The target is the PA2169 family four-helix-bundle protein, and the binder is a 93-residue minibinder.

Target sequence: MGSAAKSLVETEGILRIVIEHLIDGQEGFQKLGESAKDETLKRLFLGESLKRAQFRGELESILHQEGVRDLHETGTAAGAFIRIWNGLAARLTGDDGILKAAEEAEHTVIEAYNDALSRDLPDPVKQVLAEQALWIVGRHNAIRSARENGTD

Starting binder sequence, the first parent sequence: SKDIKDDLRELLRAAKEFFENLFDLLRRSIRYFLKVLKDNGGDPEDFSERDIDVLGIYFYRLRRYFDDFFDVFKIIFDNFSFDDFFDVILDAL

A model of the two together, with the target as the first chain:
């Protein structure tokens, strides 16, 4: 109980922060997908929103299995600001602005994953986070490459 | 299509909420530390492992909050052009 309780407190705190950033991504990509005019871009962002919801559910399931009951996370305050800023950019610059906003939003969540992975977490939890982070980084690189190669 | 004044008002409200959340987190962190210190007779060496872990999470969350804050500034500066700003001001003169 004592050792498990200590591990649960630290793991719970770290995962709640990652979940907050996933909610930022889920809501942010939903708005970007709703705002995008190009249908391929729209499907990309709405799919990304669903993927973030999937990752969120995986982490919430870990916490639930460990006895955490009050999972009422919202997004971060920084994410709320970023979503408003990105909506303004989309109205002013169209799909080019939306692509730039999507690339910039990934930096915040990638750093949150890197911070979480730097912590002393149980190996199964680290594996889940690492797999999610690799997917998010791969998507970030794909968005950056698309901006550099032809959407400008 | 929408009023830029309304967008700016929303940005200011989000910035206000950001700082309110920062100060609330700081206040909760200090209050928890003082409670634990009082419960242990003023001696940090008597803190339980659970209390140390909880304090660690408060400090971790504070550091994340500052990192997110700098990410917001980076987005603003990457999208803001000082040359365009000066051009608008000079045209207004």
């Amino acid at each position: 109980m004592g050792s498990a309780a200590k591990s649960l407190v630290e793991t719970e705190g770290i995962l709640r922060i990652v979940i907050e950033h996933l909610i930022d991504g889920q809501e942010g990509f939903q708005k970007l997908g709703e705002s995008a005019k190009d249908e391929t871009l729209k499907r990309l962002f709405l799919g990304e929103s669903l993927k973030r919801a999937q990752f969120r559910g995986e982490l919430e399931s870990i916490l639930h299995q460990e006895g955490v009951r009050d999972l009422h996370e919202t997004g971060t305050a920084a994410g709320a600001f970023i979503r408003i800023w990105n909506g303004l950019a989309a109205r002013l610059t169209g799909d080019d602005g939306i692509l730039k906003a999507a690339e910039e939003a990934e930096h915040t969540v990638i750093e949150a994953y890197n911070d979480a992975l730097s912590r002393d977490l149980p190996d199964p939890v680290k594996q889940v986070l690492a797999e999610q982070a690799l997917w998010i980084v791969g998507r970030h690189n794909a968005i950056r490459s698309a901006r550099e190669n032809g959407t400008d | 299509s929408k009023d830029i004044k309304d967008d700016l008002r929303e940005l200011l409200r989000a910035a206000k909420e950001f700082f309110e959340n920062l100060f609330d987190l700081l206040r909760r962190s200090i209050r928890y530390f003082l409670k634990v210190l009082k419960d242990n007779g003023g001696d940090p060496e008597d803190f339980s492992e659970r209390d140390i872990d909880v304090l660690g999470i408060y400090f971790y969350r504070l550091r994340r909050y500052f990192d997110d804050f700098f990410d917001v500034f980076k987005i603003i500066f990457d999208n803001f052009s000082f040359d365009d700003f000066f051009d608008v001001i000079l045209d207004a003169l």

The structures and binding effects described here are all computed predictions, and none has been measured in an experiment.

Trial 1 combines two mutations in the binder, Lys2 to Leu on helix 1 and Asn79 to Arg on helix 2. Together they are predicted to be damaging, and the parent sequence is kept. In the parent, Lys2 makes only marginal contact with target Arg91, whereas Asn79 lies against target Trp85 and Lys100 and hydrogen-bonds to target Glu104. The variant cannot be placed reliably on the target, so its new contacts are unknown. Arginine may be unwelcome at position 79 because it brings a second positive charge near Lys100, but the trial does not separate the two mutations.

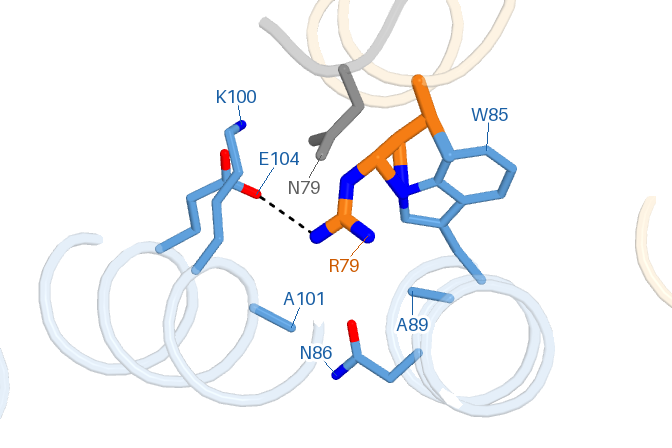
Close-up of Asn79 to Arg (old side chain gray, new one orange, target residues blue), with target Trp85, Asn86, Ala89, Lys100, Ala101 and Glu104. Throughout, dashed lines are the polar contacts of just the one model drawn; some don't hold up in repeat predictions, and the text doesn't count them.

Trial 2 changes two neighbouring helix 1 positions of the binder, Leu11 to Ala and Ala14 to Arg. The modelled interface deteriorates, and neither mutation is carried forward. In the parent sequence, Leu11 packs against target Phe81, Ile84 and Trp85, while Ala14 rests on Phe81. No dependable pose is obtained for the variant. A likely reason is that the pair trades apolar contact for a smaller side chain at one position and a charged one at the other; which matters more is unresolved.

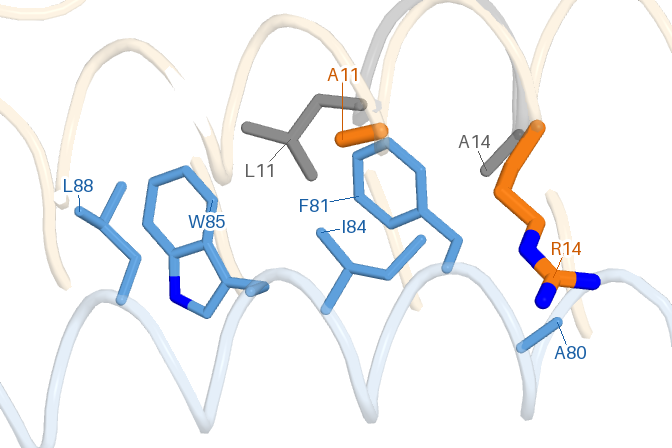
Close-up of Ala14 to Arg and Leu11 to Ala, laid onto the pose of the earlier design, with target Ala80, Phe81, Ile84, Trp85 and Leu88.

Trial 3 pairs Arg64 to Lys with Ile75 to Gln, both on helix 2 of the binder. The combination is expected to reduce affinity, and the parent sequence stands. Arg64 packs on target Ala112 and forms a salt bridge with target Asp115; Ile75 sits against target Ile82, Trp85 and Glu104. The model again gives no trustworthy placement. Since lysine keeps the positive charge, the polar glutamine in an apolar contact is perhaps the more suspect change, though nothing here isolates it.

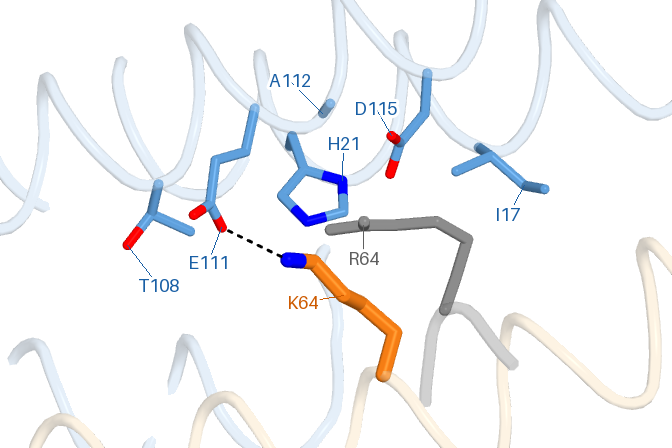
Close-up of Arg64 to Lys, with target Ile17, His21, Thr108, Glu111, Ala112 and Asp115.

Trial 4 makes a single mutation on helix 2 of the binder, Ile75 to Pro. It is predicted to be damaging, and isoleucine is retained. The parent side chain packs on target Ile82, Trp85 and Glu104, and the variant has no reliable pose in which to look for replacements. Proline fits poorly within a helix, so the loss probably reflects a disturbed backbone as well as a missing side chain.

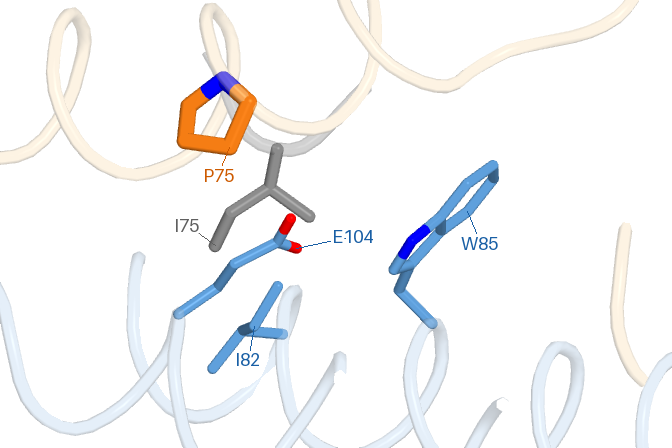
Close-up of Ile75 to Pro, with target Ile82, Trp85 and Glu104.

Trial 5 introduces two acidic residues on helix 2 of the binder, Glu49 to Asp and Phe59 to Asp. The pair is predicted to be advantageous, and both mutations enter the parent sequence. Glu49 has only a glancing contact with target Lys6, against which Asp49 now packs. Phe59 has no steady target contact, whereas Asp59 forms a salt bridge with target Arg119. Binder Ile57 also gains packing on target Val9, and the side chain of Tyr60 now hydrogen-bonds to the backbone of target Ala112. The new charge pairing at Arg119 plausibly helps, but the two mutations are not tested apart.

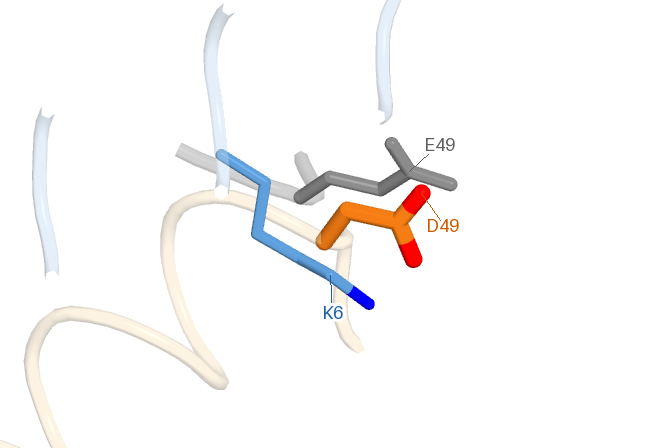
Close-up of Glu49 to Asp, with target Lys6.

Trial 6 tests Gly56 to Arg alone, on helix 2 of the binder. The modelled interface improves, and Arg56 joins the parent sequence. Glycine has no side chain to offer and only grazes target Arg119. Arginine packs on target Glu10 and forms a salt bridge with it, while the binder's backbone at this position hydrogen-bonds to Arg119. The gain is most simply read as opposite charges meeting at Glu10.

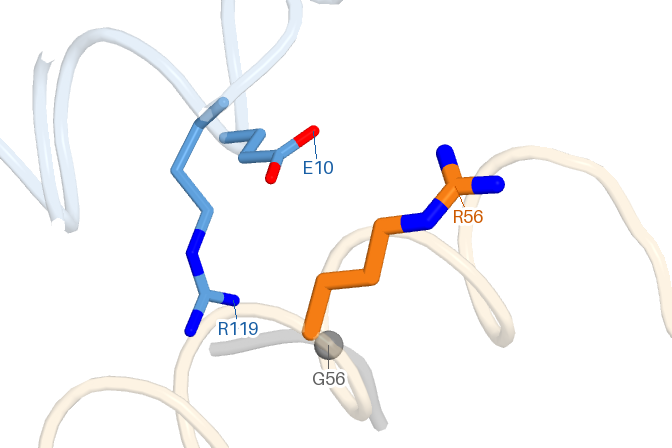
Close-up of Gly56 to Arg, with target Glu10 and Arg119.

Trial 7 joins three mutations in the binder: Asp3 to Glu on helix 1, and Asp71 to Arg and Val72 to Ile on helix 2. As a set they are expected to enhance affinity, and all three are carried forward. Asp3 lacks a steady partner, but Glu3 forms a salt bridge with target Arg91. Asp71 makes slight contact with target Ile82 and Thr108; Arg71 packs on Ile82 and Ala105. Position 72 keeps its packing on target Ala78 and Phe81. The longer reach of Glu3 and Arg71 may explain the improvement, without showing how it is shared.

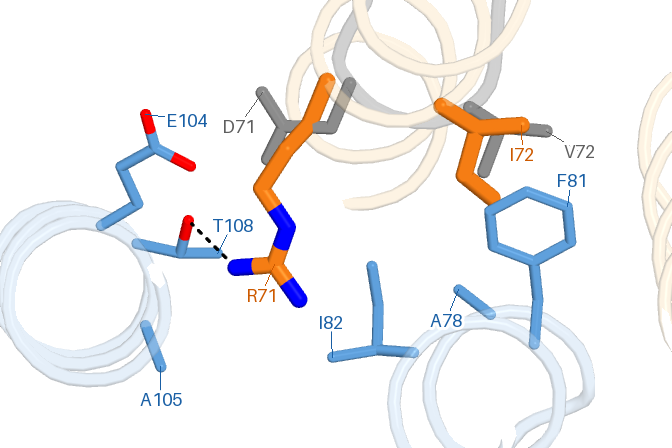
Close-up of Asp71 to Arg and Val72 to Ile, with target Ala78, Phe81, Ile82, Glu104, Ala105 and Thr108.

Trial 8 reverses a charge on helix 2 of the binder, Arg64 to Glu. It is predicted to be severely damaging, and arginine stays. Arg64 packs on target His21, Ala112 and Asp115, and pairs with Asp115 in a salt bridge. Glu64 hydrogen-bonds to His21 but lies close to Asp115, where like charges should repel. Contacts elsewhere weaken too: Arg56 loses its packing on Glu10 and its backbone hydrogen bond to Arg119, and Ile57 its packing on Val9.

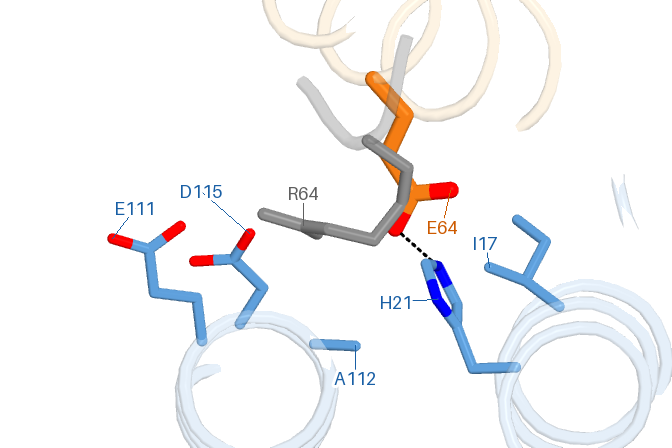
Close-up of Arg64 to Glu, with target Ile17, His21, Glu111, Ala112 and Asp115.

Trial 9 combines Glu3 to Gln on helix 1 with Arg71 to Trp on helix 2 of the binder. The pair is predicted to be tolerated, with essentially no net change, and the parent sequence is left as it is. Gln3 still packs on target Arg91 but gives up the salt bridge. Trp71 packs on target Ile82, Glu104 and Ala105, and hydrogen-bonds to the backbone of Glu104. The lost charge pairing may be offset by the larger aromatic surface.

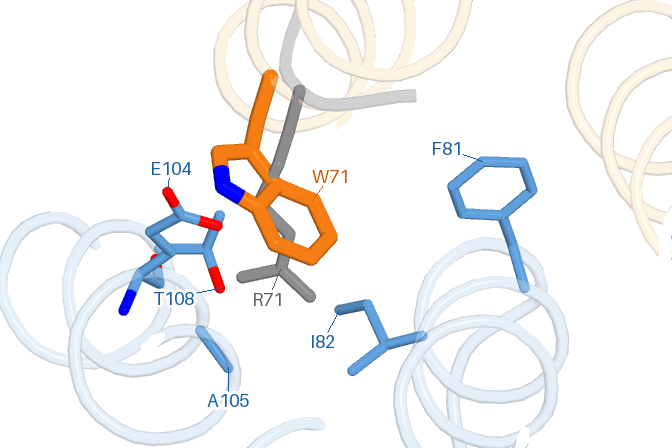
Close-up of Arg71 to Trp, with target Phe81, Ile82, Glu104, Ala105 and Thr108.

Trial 10 brings together Glu17 to Tyr and Phe18 to His on helix 1 of the binder, and Phe80 to Trp in a loop. The modelled interface deteriorates sharply, and none of the three is kept. Phe18 packs on target Ala77 and Ala78, Glu17 only brushes Ala77, and Phe80 has no steady target contact. The variant yields no reliable pose. Replacing Phe18 with the more polar histidine is one possible cause, but the blame cannot be assigned.

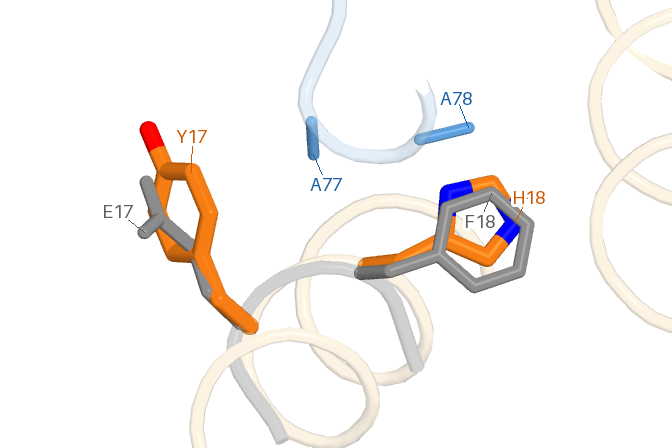
Close-up of Phe18 to His and Glu17 to Tyr, with target Ala77 and Ala78.

Trial 11 changes Asp7 to Ile on helix 1 and Tyr60 to Asn on helix 2 of the binder. The double mutation is expected to reduce affinity greatly, and it is rejected. Asp7 forms a salt bridge with target Arg91. Tyr60 packs on target Ile14, Ile17, Val18, Asp115, Ala116 and Arg119, and hydrogen-bonds to the backbone of Ala112. With no dependable pose for the variant, the loss can only be inferred: isoleucine cannot pair with Arg91, and asparagine is much smaller than tyrosine.

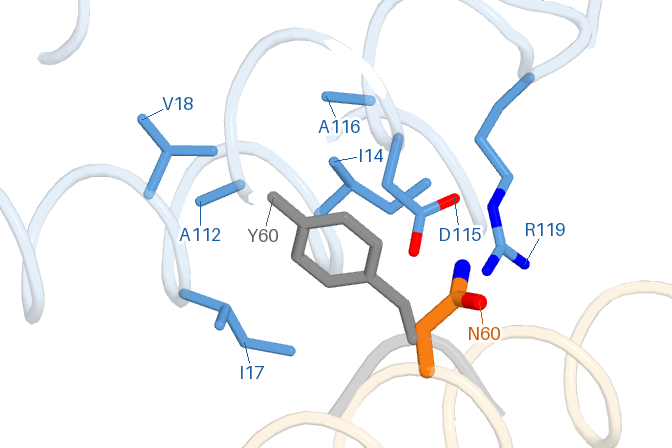
Close-up of Tyr60 to Asn, laid onto the pose of the earlier design, with target Ile14, Ile17, Val18, Ala112, Asp115, Ala116 and Arg119.

Trial 12 pairs Leu11 to Met on helix 1 with Arg50 to Tyr on helix 2 of the binder. Together they are predicted to be advantageous, and both are carried forward. Met11 preserves the packing of leucine on target Phe81, Ile84 and Trp85. Arg50 has no steady target contact, while Tyr50 packs on target Val9. Additional packing appears from Asp7 on Ile84, Ala14 on Ala80 and Arg71 on Thr108. The new aromatic contact at Val9 is a plausible contributor, though not an isolated one.

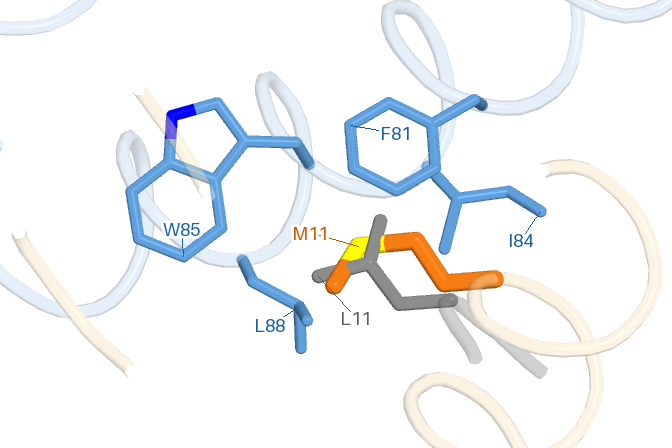
Close-up of Leu11 to Met, with target Phe81, Ile84, Trp85 and Leu88.

Trial 13 returns to helix 2 of the binder with Ile75 to Pro, now in the updated parent sequence. The mutation is predicted to be strongly damaging, and isoleucine remains. Here Ile75 packs on target Phe81 and Trp85, and the proline variant again lacks a reliable pose. Proline's poor fit within a helix remains the simplest explanation in this background.

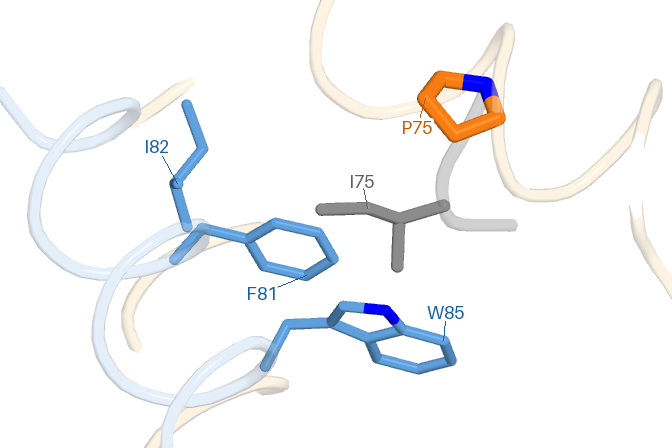
Close-up of Ile75 to Pro, with target Phe81, Ile82 and Trp85.

Trial 14 combines Glu10 to Leu on helix 1 with Arg64 to Gln and Ile75 to Pro on helix 2 of the binder. The modelled interface deteriorates severely, and the parent sequence is unchanged. Glu10 packs on target Ile84, Arg64 holds its salt bridge with target Asp115, and Ile75 packs on target Phe81 and Trp85. No trustworthy pose emerges. Ile75 to Pro is already predicted to be harmful alone, so this trial says little about the other two mutations.

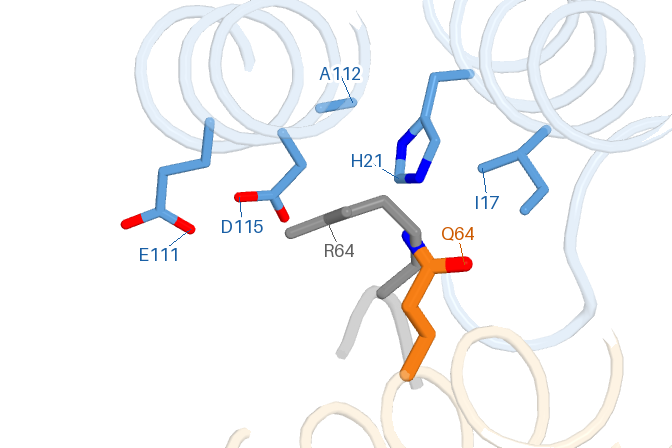
Close-up of Arg64 to Gln, with target Ile17, His21, Glu111, Ala112 and Asp115.

Trial 15 examines Arg64 to Gln by itself, on helix 2 of the binder. It is predicted to be severely damaging, and arginine is retained. Gln64 hydrogen-bonds to target His21 and Asp115 and packs on target Ile17, but it cannot form the salt bridge with Asp115. Packing on target Glu10 by binder Asp53 and Arg56 disappears, as does the backbone hydrogen bond from Arg56 to Arg119. The missing positive charge probably matters more than the hydrogen bonds that remain.

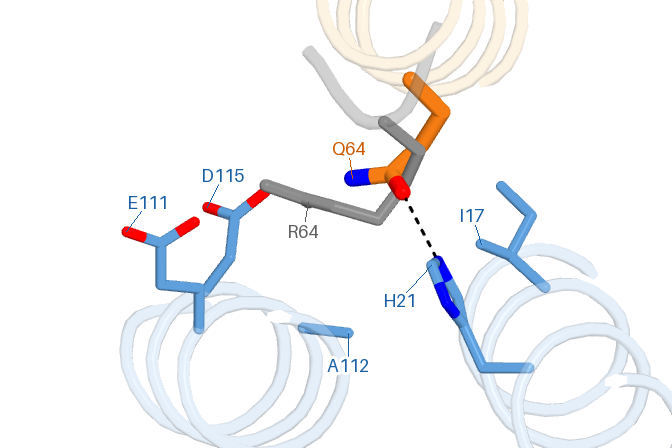
Close-up of Arg64 to Gln, with target Ile17, His21, Glu111, Ala112 and Asp115.

The overall best design is the parent sequence established in trial 12, which is predicted to be far better than the starting binder.

Best binder sequence: SKEIKDDLREMLRAAKEFFENLFDLLRRSIRYFLKVLKDNGGDPEDFSDYDIDVLRIYDYRLRRYFDDFFRIFKIIFDNFSFDDFFDVILDAL

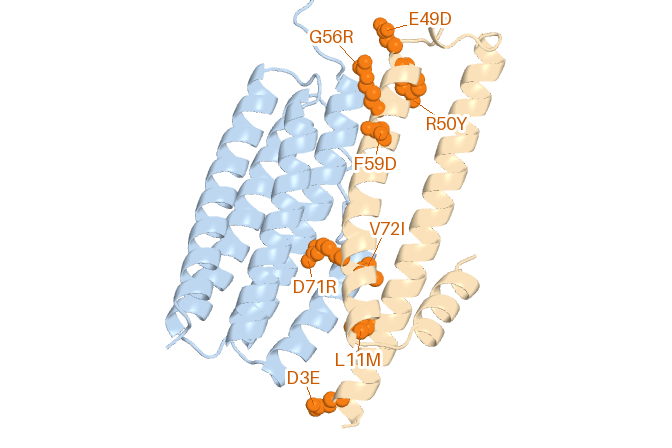
The whole final complex, with the target in pale blue, the binder in pale orange and the side chains that differ from the start as orange spheres.

Taken together, the predictions favor a binder that matches both the apolar and the charged parts of this target. On helix 1, position 11 should carry a sizeable apolar side chain, leucine or methionine, against Phe81, Ile84 and Trp85; alanine there fails, though only alongside Ala14 to Arg. On helix 2, Ile75 serves the same apolar area, and proline is the clearest change to avoid, while glutamine is doubtful because it was tried only with Arg64 to Lys. Position 64 calls for arginine facing Asp115: glutamate and glutamine each fail alone, and lysine remains unresolved. Arg56 is favored opposite Glu10, and Asp59 probably suits Arg119. Tyr60 is best kept for its broad contacts, and so is Phe18, although their replacements were tested only in combinations. Positions 3 and 71 appear more permissive, since glutamine and tryptophan together leave the prediction nearly unchanged.